# Tuning a minibinder against a bacterial glycosyl transferase

The target is a glycosyl transferase from Pseudomonadota.

Target sequence: MITISIVSHGHGAMVERLLSQALSFQGVQKIILTLNIPEQLAVPVSEKILVIRNDGPHGFGANHNAAFRQCETEFFCVLNPDVLFFEDPFPQLLSVLEKKHEAAVVAPLVVTSGGRTEDSARHFPTVFSLMAKLAGRADGRYPVEFGQADIEPDWIAGMIMLFRSADYKSLDGFDEAFFLYYEDVDICARVWKSGRKVVLSPSEKVIHDAQRASHKSWRFRRWHLQSLLRYLSRYTFRPPRKR

Starting binder: DDFFKEFFKYLEDLLDDDDEDDDDDKEQFEELLEALAELFINYFNDFKNLNSPTFEQLLELLEQSGGESELLKALDELIEEEADEWDYKRSYFR

Predicted starting complex, target first:
Amino acid sequence: MITISIVSHGHGAMVERLLSQALSFQGVQKIILTLNIPEQLAVPVSEKILVIRNDGPHGFGANHNAAFRQCETEFFCVLNPDVLFFEDPFPQLLSVLEKKHEAAVVAPLVVTSGGRTEDSARHFPTVFSLMAKLAGRADGRYPVEFGQADIEPDWIAGMIMLFRSADYKSLDGFDEAFFLYYEDVDICARVWKSGRKVVLSPSEKVIHDAQRASHKSWRFRRWHLQSLLRYLSRYTFRPPRKR
Amino acid sequence: DDFFKEFFKYLEDLLDDDDEDDDDDKEQFEELLEALAELFINYFNDFKNLNSPTFEQLLELLEQSGGESELLKALDELIEEEADEWDYKRSYFR
């Protein structure tokens, strides 16, 4: 019994396709679709789908938090519009949460459309690790292959995240001070600080069909750096996990 | 260290600025980049006694930077390179 939160920001047919797939999944009781800007979509007629229409664009965390306020199910899934499914991933992901009571959130492995692993499990960034990247020494990723045993990474990228609703609620969801970038890092940090766990289950996989975002925008660069500095100010001397 | 305590207070004020003004995104980015550089310099000085190959390479890079201007350029390039790793977020605002 899962509520899925999907945000569309002009994604069009990509979201229409995702809704059709998600409606076919047995464990999915509700889909909350947030239209972050005005948009005409061919939304399937279904009592499972609730549409939220924003007056103006909100940030990543704010949109999913608003969707969560409509969640009445035991599990809540944050899902990016550019994810595609080989199969219903939720039976395996729910099995992980059932077996690991300390797990607050689980994600599957993410692959490209060509089958190559995208790294969605990463170490927490630190001032030191960023300095190491500046020196050309770090990539910050967990080595992981499809079919391996579950791992407990520092954080998982916010492409698909299945939360226990009780944990999402007790964490007060995403910190909305992060308009974009680092909100997924921050919520994972708070999971670990609360004594709960972040899990990646590579026995299940989904496709992220990476779109080439070719524009260089001072807006996105400012958002990224602003969120990075907010994150570093919070965690540099209060690390989420023991080193 | 009193530097980091004062710095993070300053940073909170900087981050609480109105970020809805489209016309000064570049200027705000540059101000934030200077804050990041200052954080790096002071963090590096705090850790300069680490005996590590990674630290030795960082020390060499900072010495080659020569000054704040070169560090800012290197950080700007780092942030731009990071954009590819965060591409899954950029498509959120298509």
């Amino acid at each position: 019994m899962i509520t899925i939160s999907i945000v569309s920001h002009g994604h069009g047919a990509m979201v229409e396709r995702l809704l059709s797939q998600a409606l076919s999944f047995q464990g999915v009781q509700k889909i909350i679709l947030t239209l972050n800007i005005p948009e005409q979509l061919a939304v399937p007629v279904s009592e499972k789908i609730l549409v939220i229409r924003n007056d103006g664009p909100h940030g990543f965390g704010a949109n999913h938090n608003a969707a969560f306020r409509q969640c009445e199910t035991e599990f809540f899934c944050v899902l990016n519009p550019d994810v595609l499914f080989f199969e219903d991933p939720f039976p395996q992901l729910l099995s992980v949460l059932e077996k690991k009571h300390e797990a607050a959130v689980v994600a599957p492995l993410v692959v490209t459309s060509g089958g190559r692993t995208e790294d969605s499990a990463r170490h927490f960034p630190t001032v030191f690790s960023l300095m190491a990247k500046l020196a050309g020494r770090a990539d910050g990723r967990y080595p992981v292959e499809f079919g391996q045993a579950d791992i407990e990474p520092d954080w998982i990228a916010g492409m698909i995240m299945l939360f226990r609703s009780a944990d999402y609620k007790s964490l007060d969801g995403f910190d909305e001070a992060f308009f974009l970038y680092y909100e997924d890092v921050d919520i994972c940090a708070r999971v670990w600080k609360s004594g709960r766990k972040v899990v990646l289950s590579p026995s299940e996989k989904v496709i992220h069909d990476a779109q080439r975002a070719s524009h260089k925008s001072w807006r996105f660069r400012r958002w990224h750096l602003q969120s990075l500095l907010r994150y570093l100010s919070r965690y540099t001397f209060r690390p989420p996990r023991k080193r | 260290d009193d530097f980091f305590k004062e710095f993070f207070k300053y940073l909170e004020d900087l981050l609480d600025d109105d970020d809805e003004d489209d016309d000064d995104d570049k200027e705000q980015f540059e101000e934030l980049l200077e804050a990041l550089a200052e954080l790096f310099i002071n963090y590096f000085n705090d850790f300069k006694n680490l005996n590590s190959p990674t630290f030795e390479q960082l020390l060499e890079l900072l010495e080659q930077s020569g000054g704040e201007s070169e560090l800012l350029k290197a950080l700007d390039e780092l942030i731009e390179e990071e954009a590819d790793e965060w591409d899954y977020k950029r498509s959120y605002f298509r």

Every structure and binding outcome here comes from computer prediction rather than measurement.

## 1. L32Q/L36M/Y43T/R94N

Q: True or false: the L32Q/L36M/Y43T/R94N mutant is predicted to outperform the starting design in binding the target.

A: False, it is predicted to underperform badly. In the binder's second helix, L32 and L36 rest against target L225 and L229, while Y43 covers target V127, F128 and T236. None of their replacements holds a steady contact, and the binder shifts. At its tip, N94 keeps the contact with target H11 and adds a hydrogen bond to the backbone of G10. Lost hydrophobic packing is the likely problem, though no single mutation can be blamed. The starting design remains the current lead.

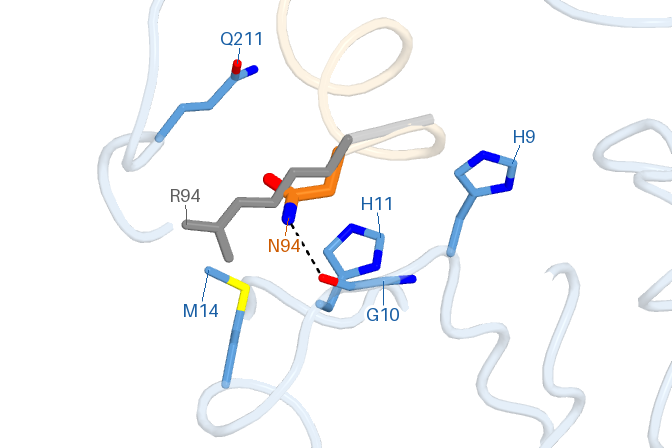
R94N beside target G10 and H11, with the old side chain gray, the new one orange and target residues blue. In every panel, a dashed line is a polar contact in that particular model; some don't hold up in repeat predictions, and the text doesn't count them.

## 2. F29Y/R90A/Y92S/F93Y

Q: How does F29Y/R90A/Y92S/F93Y alter the predicted interaction with the target?

A: The predicted interaction is enhanced, and this mutant becomes the current lead. In the binder's tail, Y93 retains most of the phenylalanine's packing and adds hydrogen bonds to target N36, N63 and the backbone of H58, G59 and F60. Binder Y92 previously bonded to that same N63, so shrinking it to serine may free the polar site for its neighbor.

Binder Y29 keeps the same partners as F29, and A90 trades target A213 for H215 while staying against F220. The new hydrogen bonds are an appealing explanation, but the gain belongs to all four mutations together.

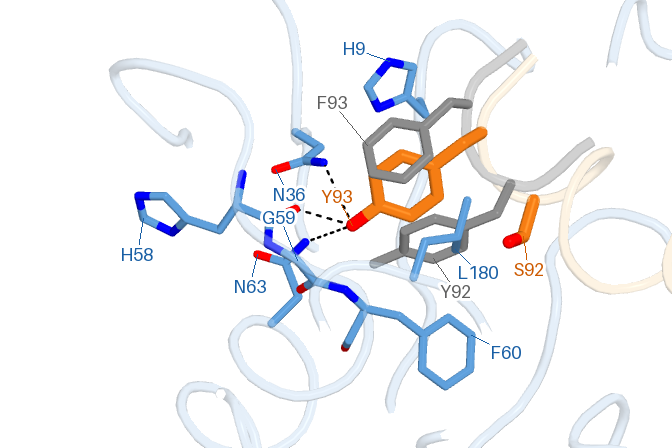
F93Y and Y92S among target H9, N36, H58, G59, F60, N63 and L180.

## 3. F4V/F8M/L36H/L58A

Q: Is the F4V/F8M/L36H/L58A mutant expected to bind worse than the current lead?

A: Yes, far worse in the prediction. Binder V4 and M8 still reach target F237, but without their aromatic rings, and A58 keeps target M131 while losing L134. Binder H36 hydrogen-bonds to the backbone of target L229, yet places a polar ring among L225, L228 and L229. Thinner packing and polarity in a greasy patch probably outweigh that bond.

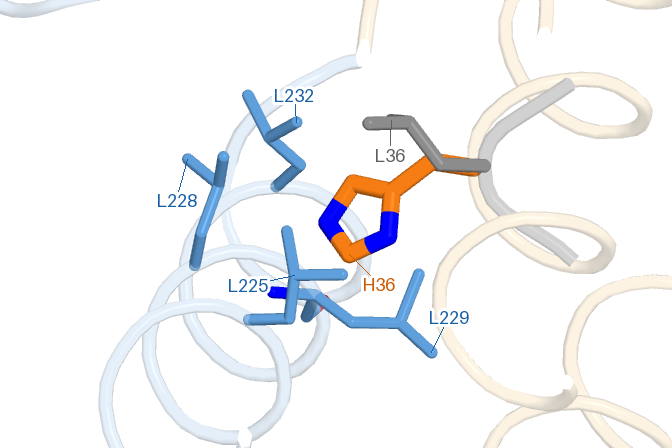
L36H beside target L225, L228, L229 and L232.

## 4. K26V/A83Q/Y88E/K89N

Q: Does K26V/A83Q/Y88E/K89N cost us any predicted binding?

A: Yes, predicted binding drops. Binder Y88 lies against target A157, G158 and M159 and hydrogen-bonds to D184, while binder K89 forms salt bridges with target E183 and D184. Their replacements give up these interactions for a backbone bond to target H208 and some glancing contacts. Binder V26 still meets target W218, and Q83 gains hydrogen bonds to target H215 and H224, apparently too little to compensate.

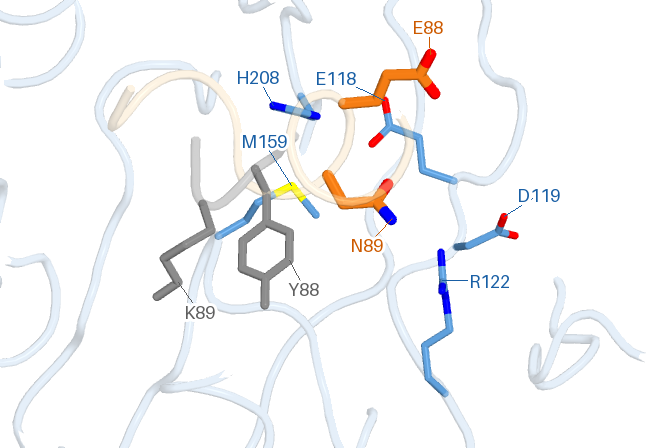
K89N and Y88E near target E118, D119, R122, M159 and H208, with the old binder overlaid on the new pose.

## 5. L58M

Q: True or false: the L58M mutant is predicted to bind better than the current lead.

A: False, the two are predicted to tie. In the binder's third helix, L58 touches target M131 and L134, whereas methionine touches F128 and M131. One flexible hydrophobic side chain seems able to stand in for another on this surface. With nothing gained, leucine stays.

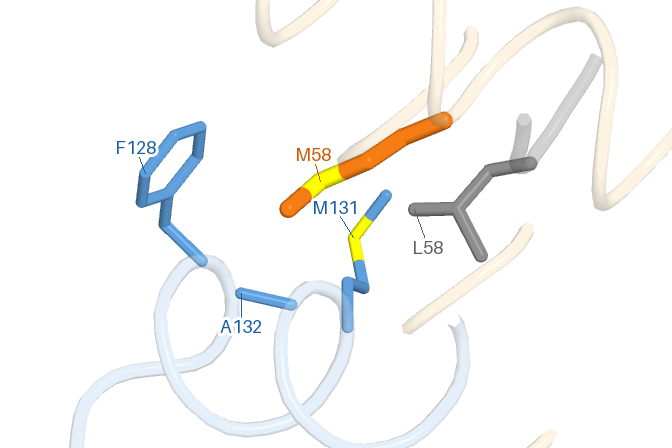
L58M near target F128, M131 and A132, with the old binder overlaid on the new pose.

## 6. Y43I

Q: What does Y43I do to the modelled interaction?

A: It leaves the modelled interaction essentially unaltered, so the current lead stands. Isoleucine in the binder's second helix covers the same target residues as tyrosine: V127, F128 and M131. All three are nonpolar, which suggests that hydrophobic bulk is enough here, with no special need for a ring or hydroxyl.

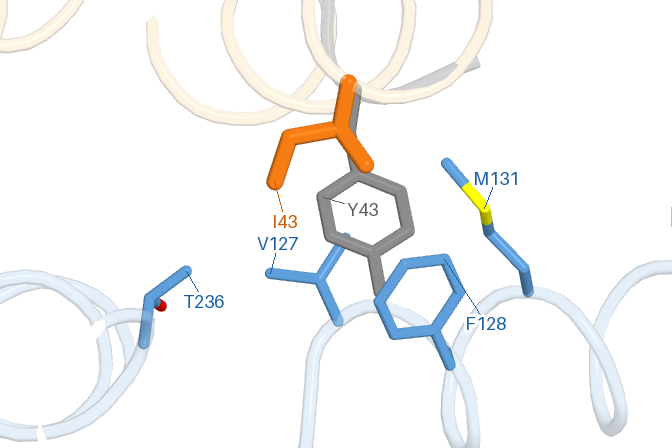
Y43I beside target V127, F128, M131 and T236.

## 7. D25W

Q: Is the D25W mutant predicted to bind the target worse?

A: Yes, it is predicted to be worse. Near the start of the binder's second helix, D25 forms salt bridges with target R219 and R222. Tryptophan still lies against both arginines and target W218, but it cannot pair with their charges. A negative charge appears to be worth more here than a large aromatic surface.

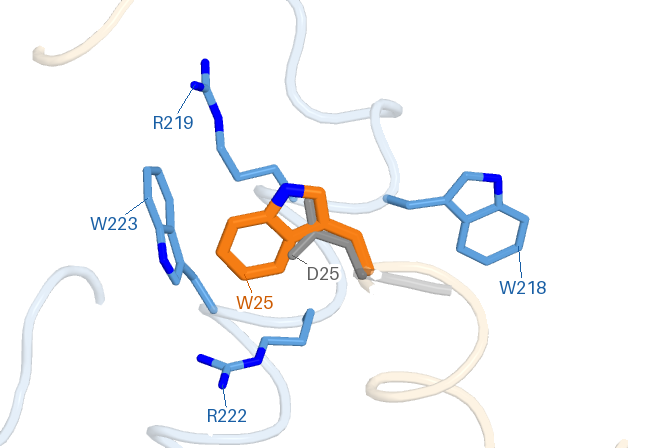
D25W beside target W218, R219, R222 and W223.

## 8. R94L

Q: Does R94L cost anything in predicted binding?

A: There is no cost; predicted binding holds. The binder's last residue, R94, leans on target H11. Leucine bonds to H11 through its backbone and settles against target S214 and F220. Next door, binder Y93 loses its hydrogen bonds to target G59 and F60 but picks up contact with W223. The gains and losses may cancel, and the mutation is not kept.

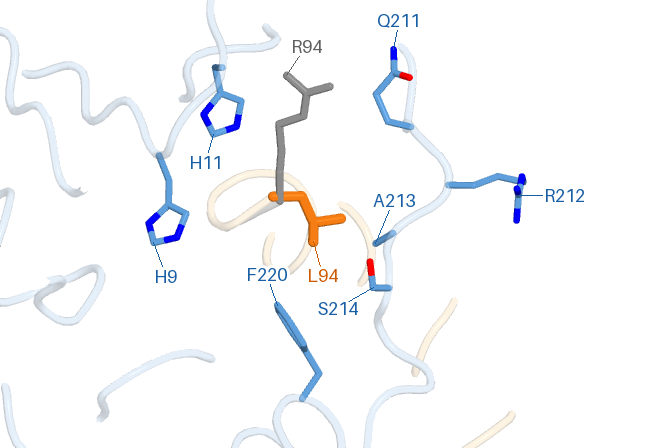
R94L near target H9, H11, S214 and F220.

## 9. K89R

Q: True or false: the K89R mutant is expected to beat the current lead at binding.

A: False, the prediction is a tie, and lysine stays. In the binder's fourth helix, K89 pairs with target E183 and D184 and nestles against F60, L180 and Y181. Arginine gives this up and only brushes target W155, A157 and H208. A new salt bridge from binder D84 to target K216 may help, but the contacts do not fully explain the tolerance.

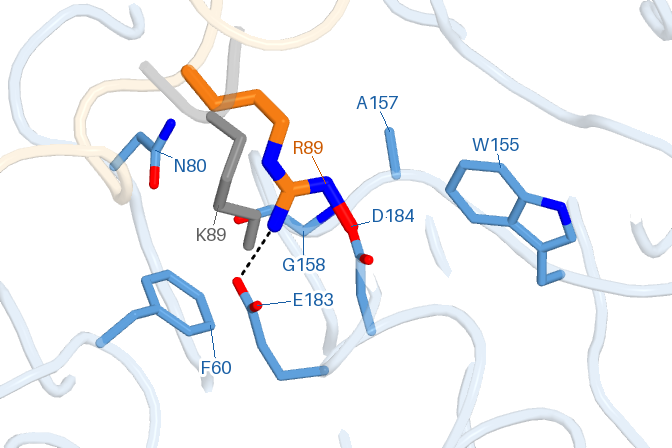
K89R near target F60, W155, A157, E183 and D184.

## 10. D16N/F40R/F47A/Y93L

Q: How does D16N/F40R/F47A/Y93L change the computed interaction?

A: The computed interaction is greatly diminished. The mutant cannot be placed reliably on the target, so only the old contacts offer clues. Binder D16 pairs with target R230, binder F47 grazes target F237, and binder F40 sits among target V127, L130, M131 and L134, an unwelcoming place for arginine's charge. Leucine also lacks the hydroxyl that suits binder Y93 to its polar site. Any of these changes could contribute.

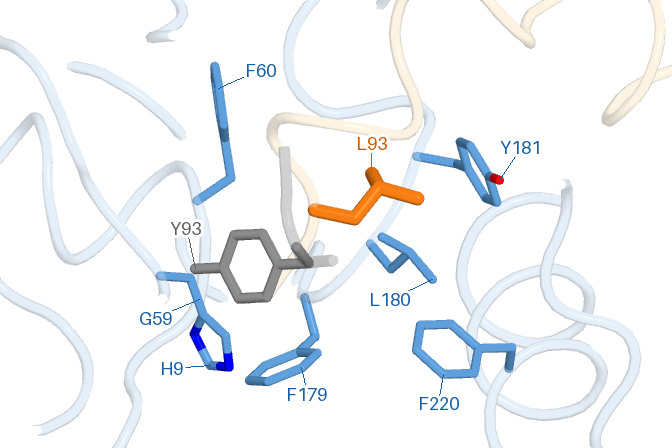
Y93L with target H9, G59, F60, F179, L180 and F220.

## 11. F4V/A35W/Q57A/Y88F

Q: Should we expect the F4V/A35W/Q57A/Y88F mutant to bind worse?

A: Yes, predicted binding is much worse. Without a hydroxyl, binder F88 loses the hydrogen bond to target D184, and its backbone switches partners from target N80 to H208. Binder V4 and A57 still touch target F237 and A135, respectively, while the bulky W35 only skims target L229. The hydroxyl is one suspect, but so is F4V, which also appears in mutant 3.

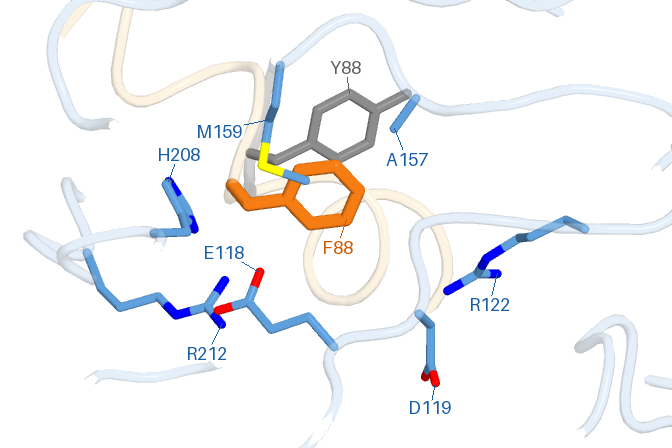
Y88F near target R122, A157, M159 and H208.

## 12. A90P

Q: Does A90P carry a cost in modelled binding?

A: Yes, a great deal of modelled binding is lost. Late in the binder's fourth helix, A90 touches target H215 and F220. Proline ends up against target H11, N80 and P81 instead, and binder S91 loses its backbone hydrogen bond to target H11. Proline restricts the backbone and has no amide hydrogen to donate, so it probably distorts this closely fitted segment.

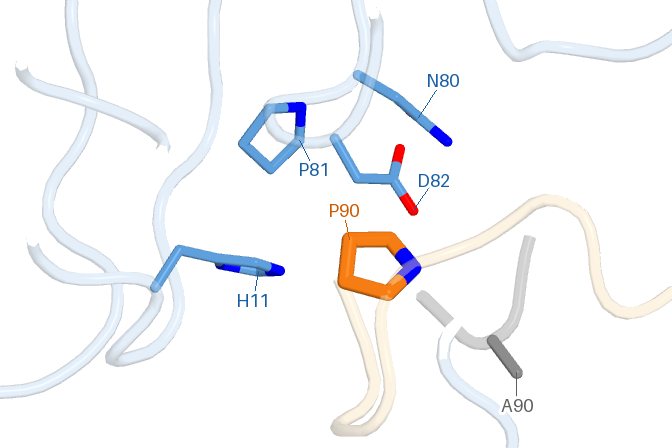
A90P near target H11, N80, P81 and D82, with the old binder overlaid on the new pose.

## 13. E85P

Q: True or false: the E85P mutant is predicted to outperform the current lead.

A: False, it is predicted to fall far short. Binder E85, also in the fourth helix, makes a salt bridge with target K133 and a backbone hydrogen bond with R122. Proline keeps neither and makes only faint contact with target A210. The missing charge and a disturbed helix are both plausible causes, and this mutant cannot separate them.

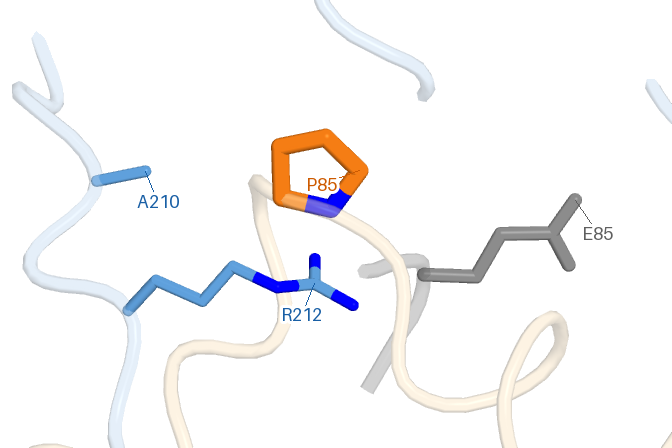
E85P near target A210 and R212, with the old binder overlaid on the new pose.

## 14. Y88V

Q: What happens to the predicted interaction with Y88V?

A: The predicted interaction is diminished. Valine leaves the tyrosine's site on target A157, G158 and M159, loses the hydrogen bonds to D184 and N80, and sits by H208 and A210. This time the change at binder position 88 comes alone, showing that the position matters. Glutamate, phenylalanine and valine all end up bonded to target H208, suggesting that ring and hydroxyl together hold the original arrangement.

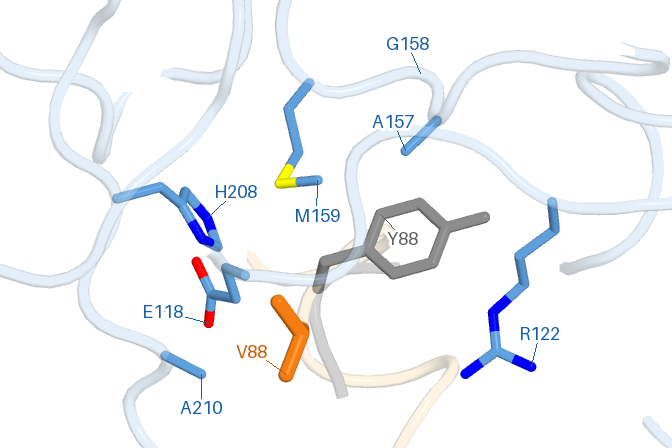
Y88V near target A157, G158, M159, H208 and A210.

## 15. E20R

Q: Is the E20R mutant going to bind worse in the prediction?

A: No, it is predicted to bind about equally, and the current lead is unchanged. Binder E20 sits in the loop between the first two helices and hardly reaches target R222. Arginine likewise only grazes target R222 and F179. Even a charge reversal seems to matter little at such a loosely engaged position.

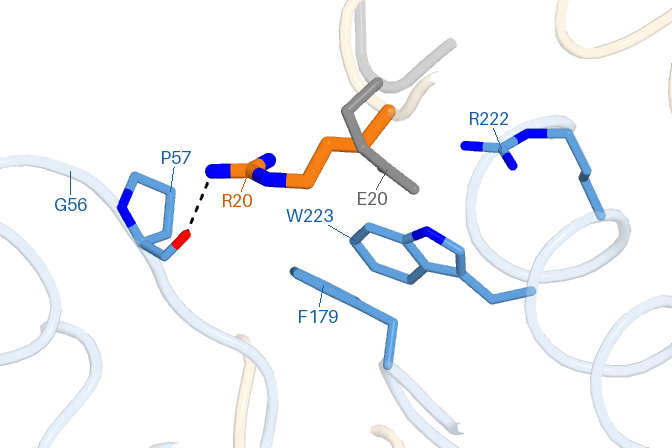
E20R near target F179, R222 and W223.

## 16. Q28A

Q: Do we give up any predicted binding with Q28A?

A: No, predicted binding holds, though without a gain the mutation is not carried forward. Binder Q28, in the second helix, hydrogen-bonds to target R222. Alanine keeps the contact but loses the bond. It may be dispensable because that arginine already has a charged partner in binder D25.

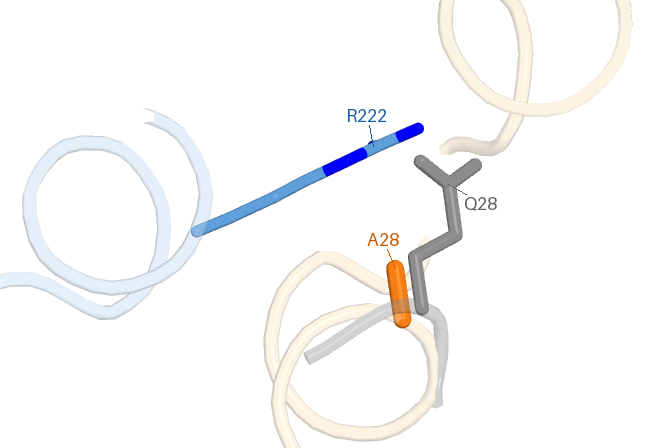
Q28A beside target R222.

## 17. T54V

Q: How does T54V alter the modelled interaction with the target?

A: The modelled interaction is enhanced, and this mutant becomes the current lead. In the binder's third helix, both threonine and valine rest on target F128, M131 and A132. Valine has nearly the same shape but replaces a hydroxyl with a methyl group, which likely suits this nonpolar patch better. Elsewhere, binder A90 gains contact with target Y181, and binder F44 loses touch with target M131.

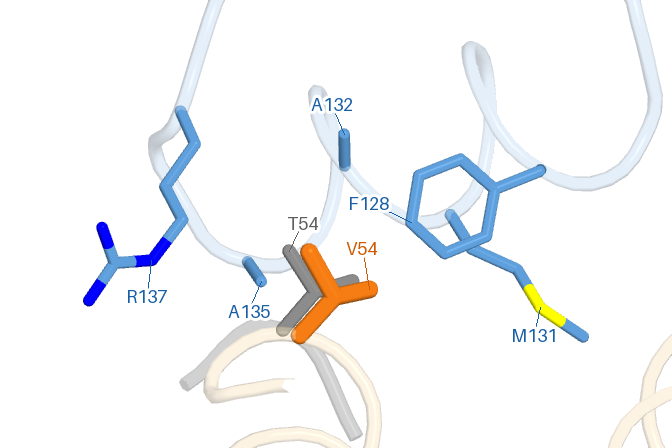
T54V beside target F128, M131, A132, A135 and R137.

## What this target wants from a binder

The best design overall carries F29Y/T54V/R90A/Y92S/F93Y. It is predicted to bind better than the start, and its interface is modelled with confidence.

Final binder: DDFFKEFFKYLEDLLDDDDEDDDDDKEQYEELLEALAELFINYFNDFKNLNSPVFEQLLELLEQSGGESELLKALDELIEEEADEWDYKASSYR

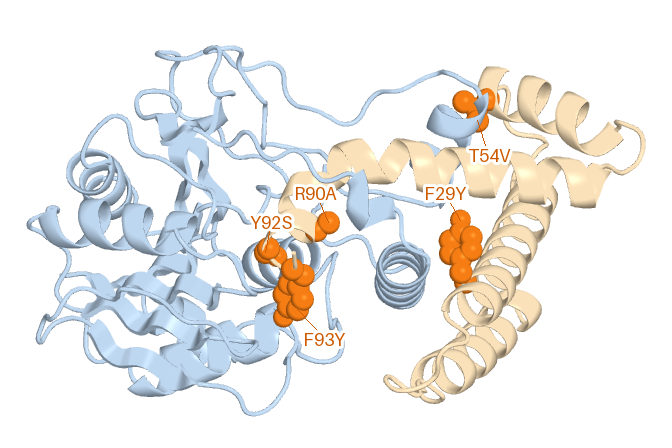
The final complex, with the target pale blue, the binder pale orange and side chains that differ from the start shown as orange spheres.

The predictions favor hydrophobic cover over two helical stretches of the target. Binder F4, F8, L32 and L36 line the stretch from target L225 to F237, while binder F40, Y43, V54 and L58 cover target V127 to L134. Valine beats threonine at binder position 54, and isoleucine at 43 or methionine at 58 is tolerated. Mutants that make several of these residues smaller or more polar fare very poorly, although their individual contributions are unresolved. Beside this greasy surface, an acidic residue is favored at binder position 25, facing target R219 and R222.

At the binder's C-terminal end, the predictions favor tyrosines that both pack and hydrogen-bond: Y88 toward target D184, and Y93 toward target N36 and N63, with small residues at binder positions 90 and 92. The case for Y88 includes a single mutation, whereas the case for Y93 rests on combined ones. Binder positions 20, 28, 89 and 94 each accept the one substitution tried alone, so not every modelled polar contact is essential.

The changes to avoid, according to the predictions, are proline at binder position 85 or 90, losing the tyrosine at 88, trading the charge at 25 for bulk, and crowding the hydrophobic face with polar side chains.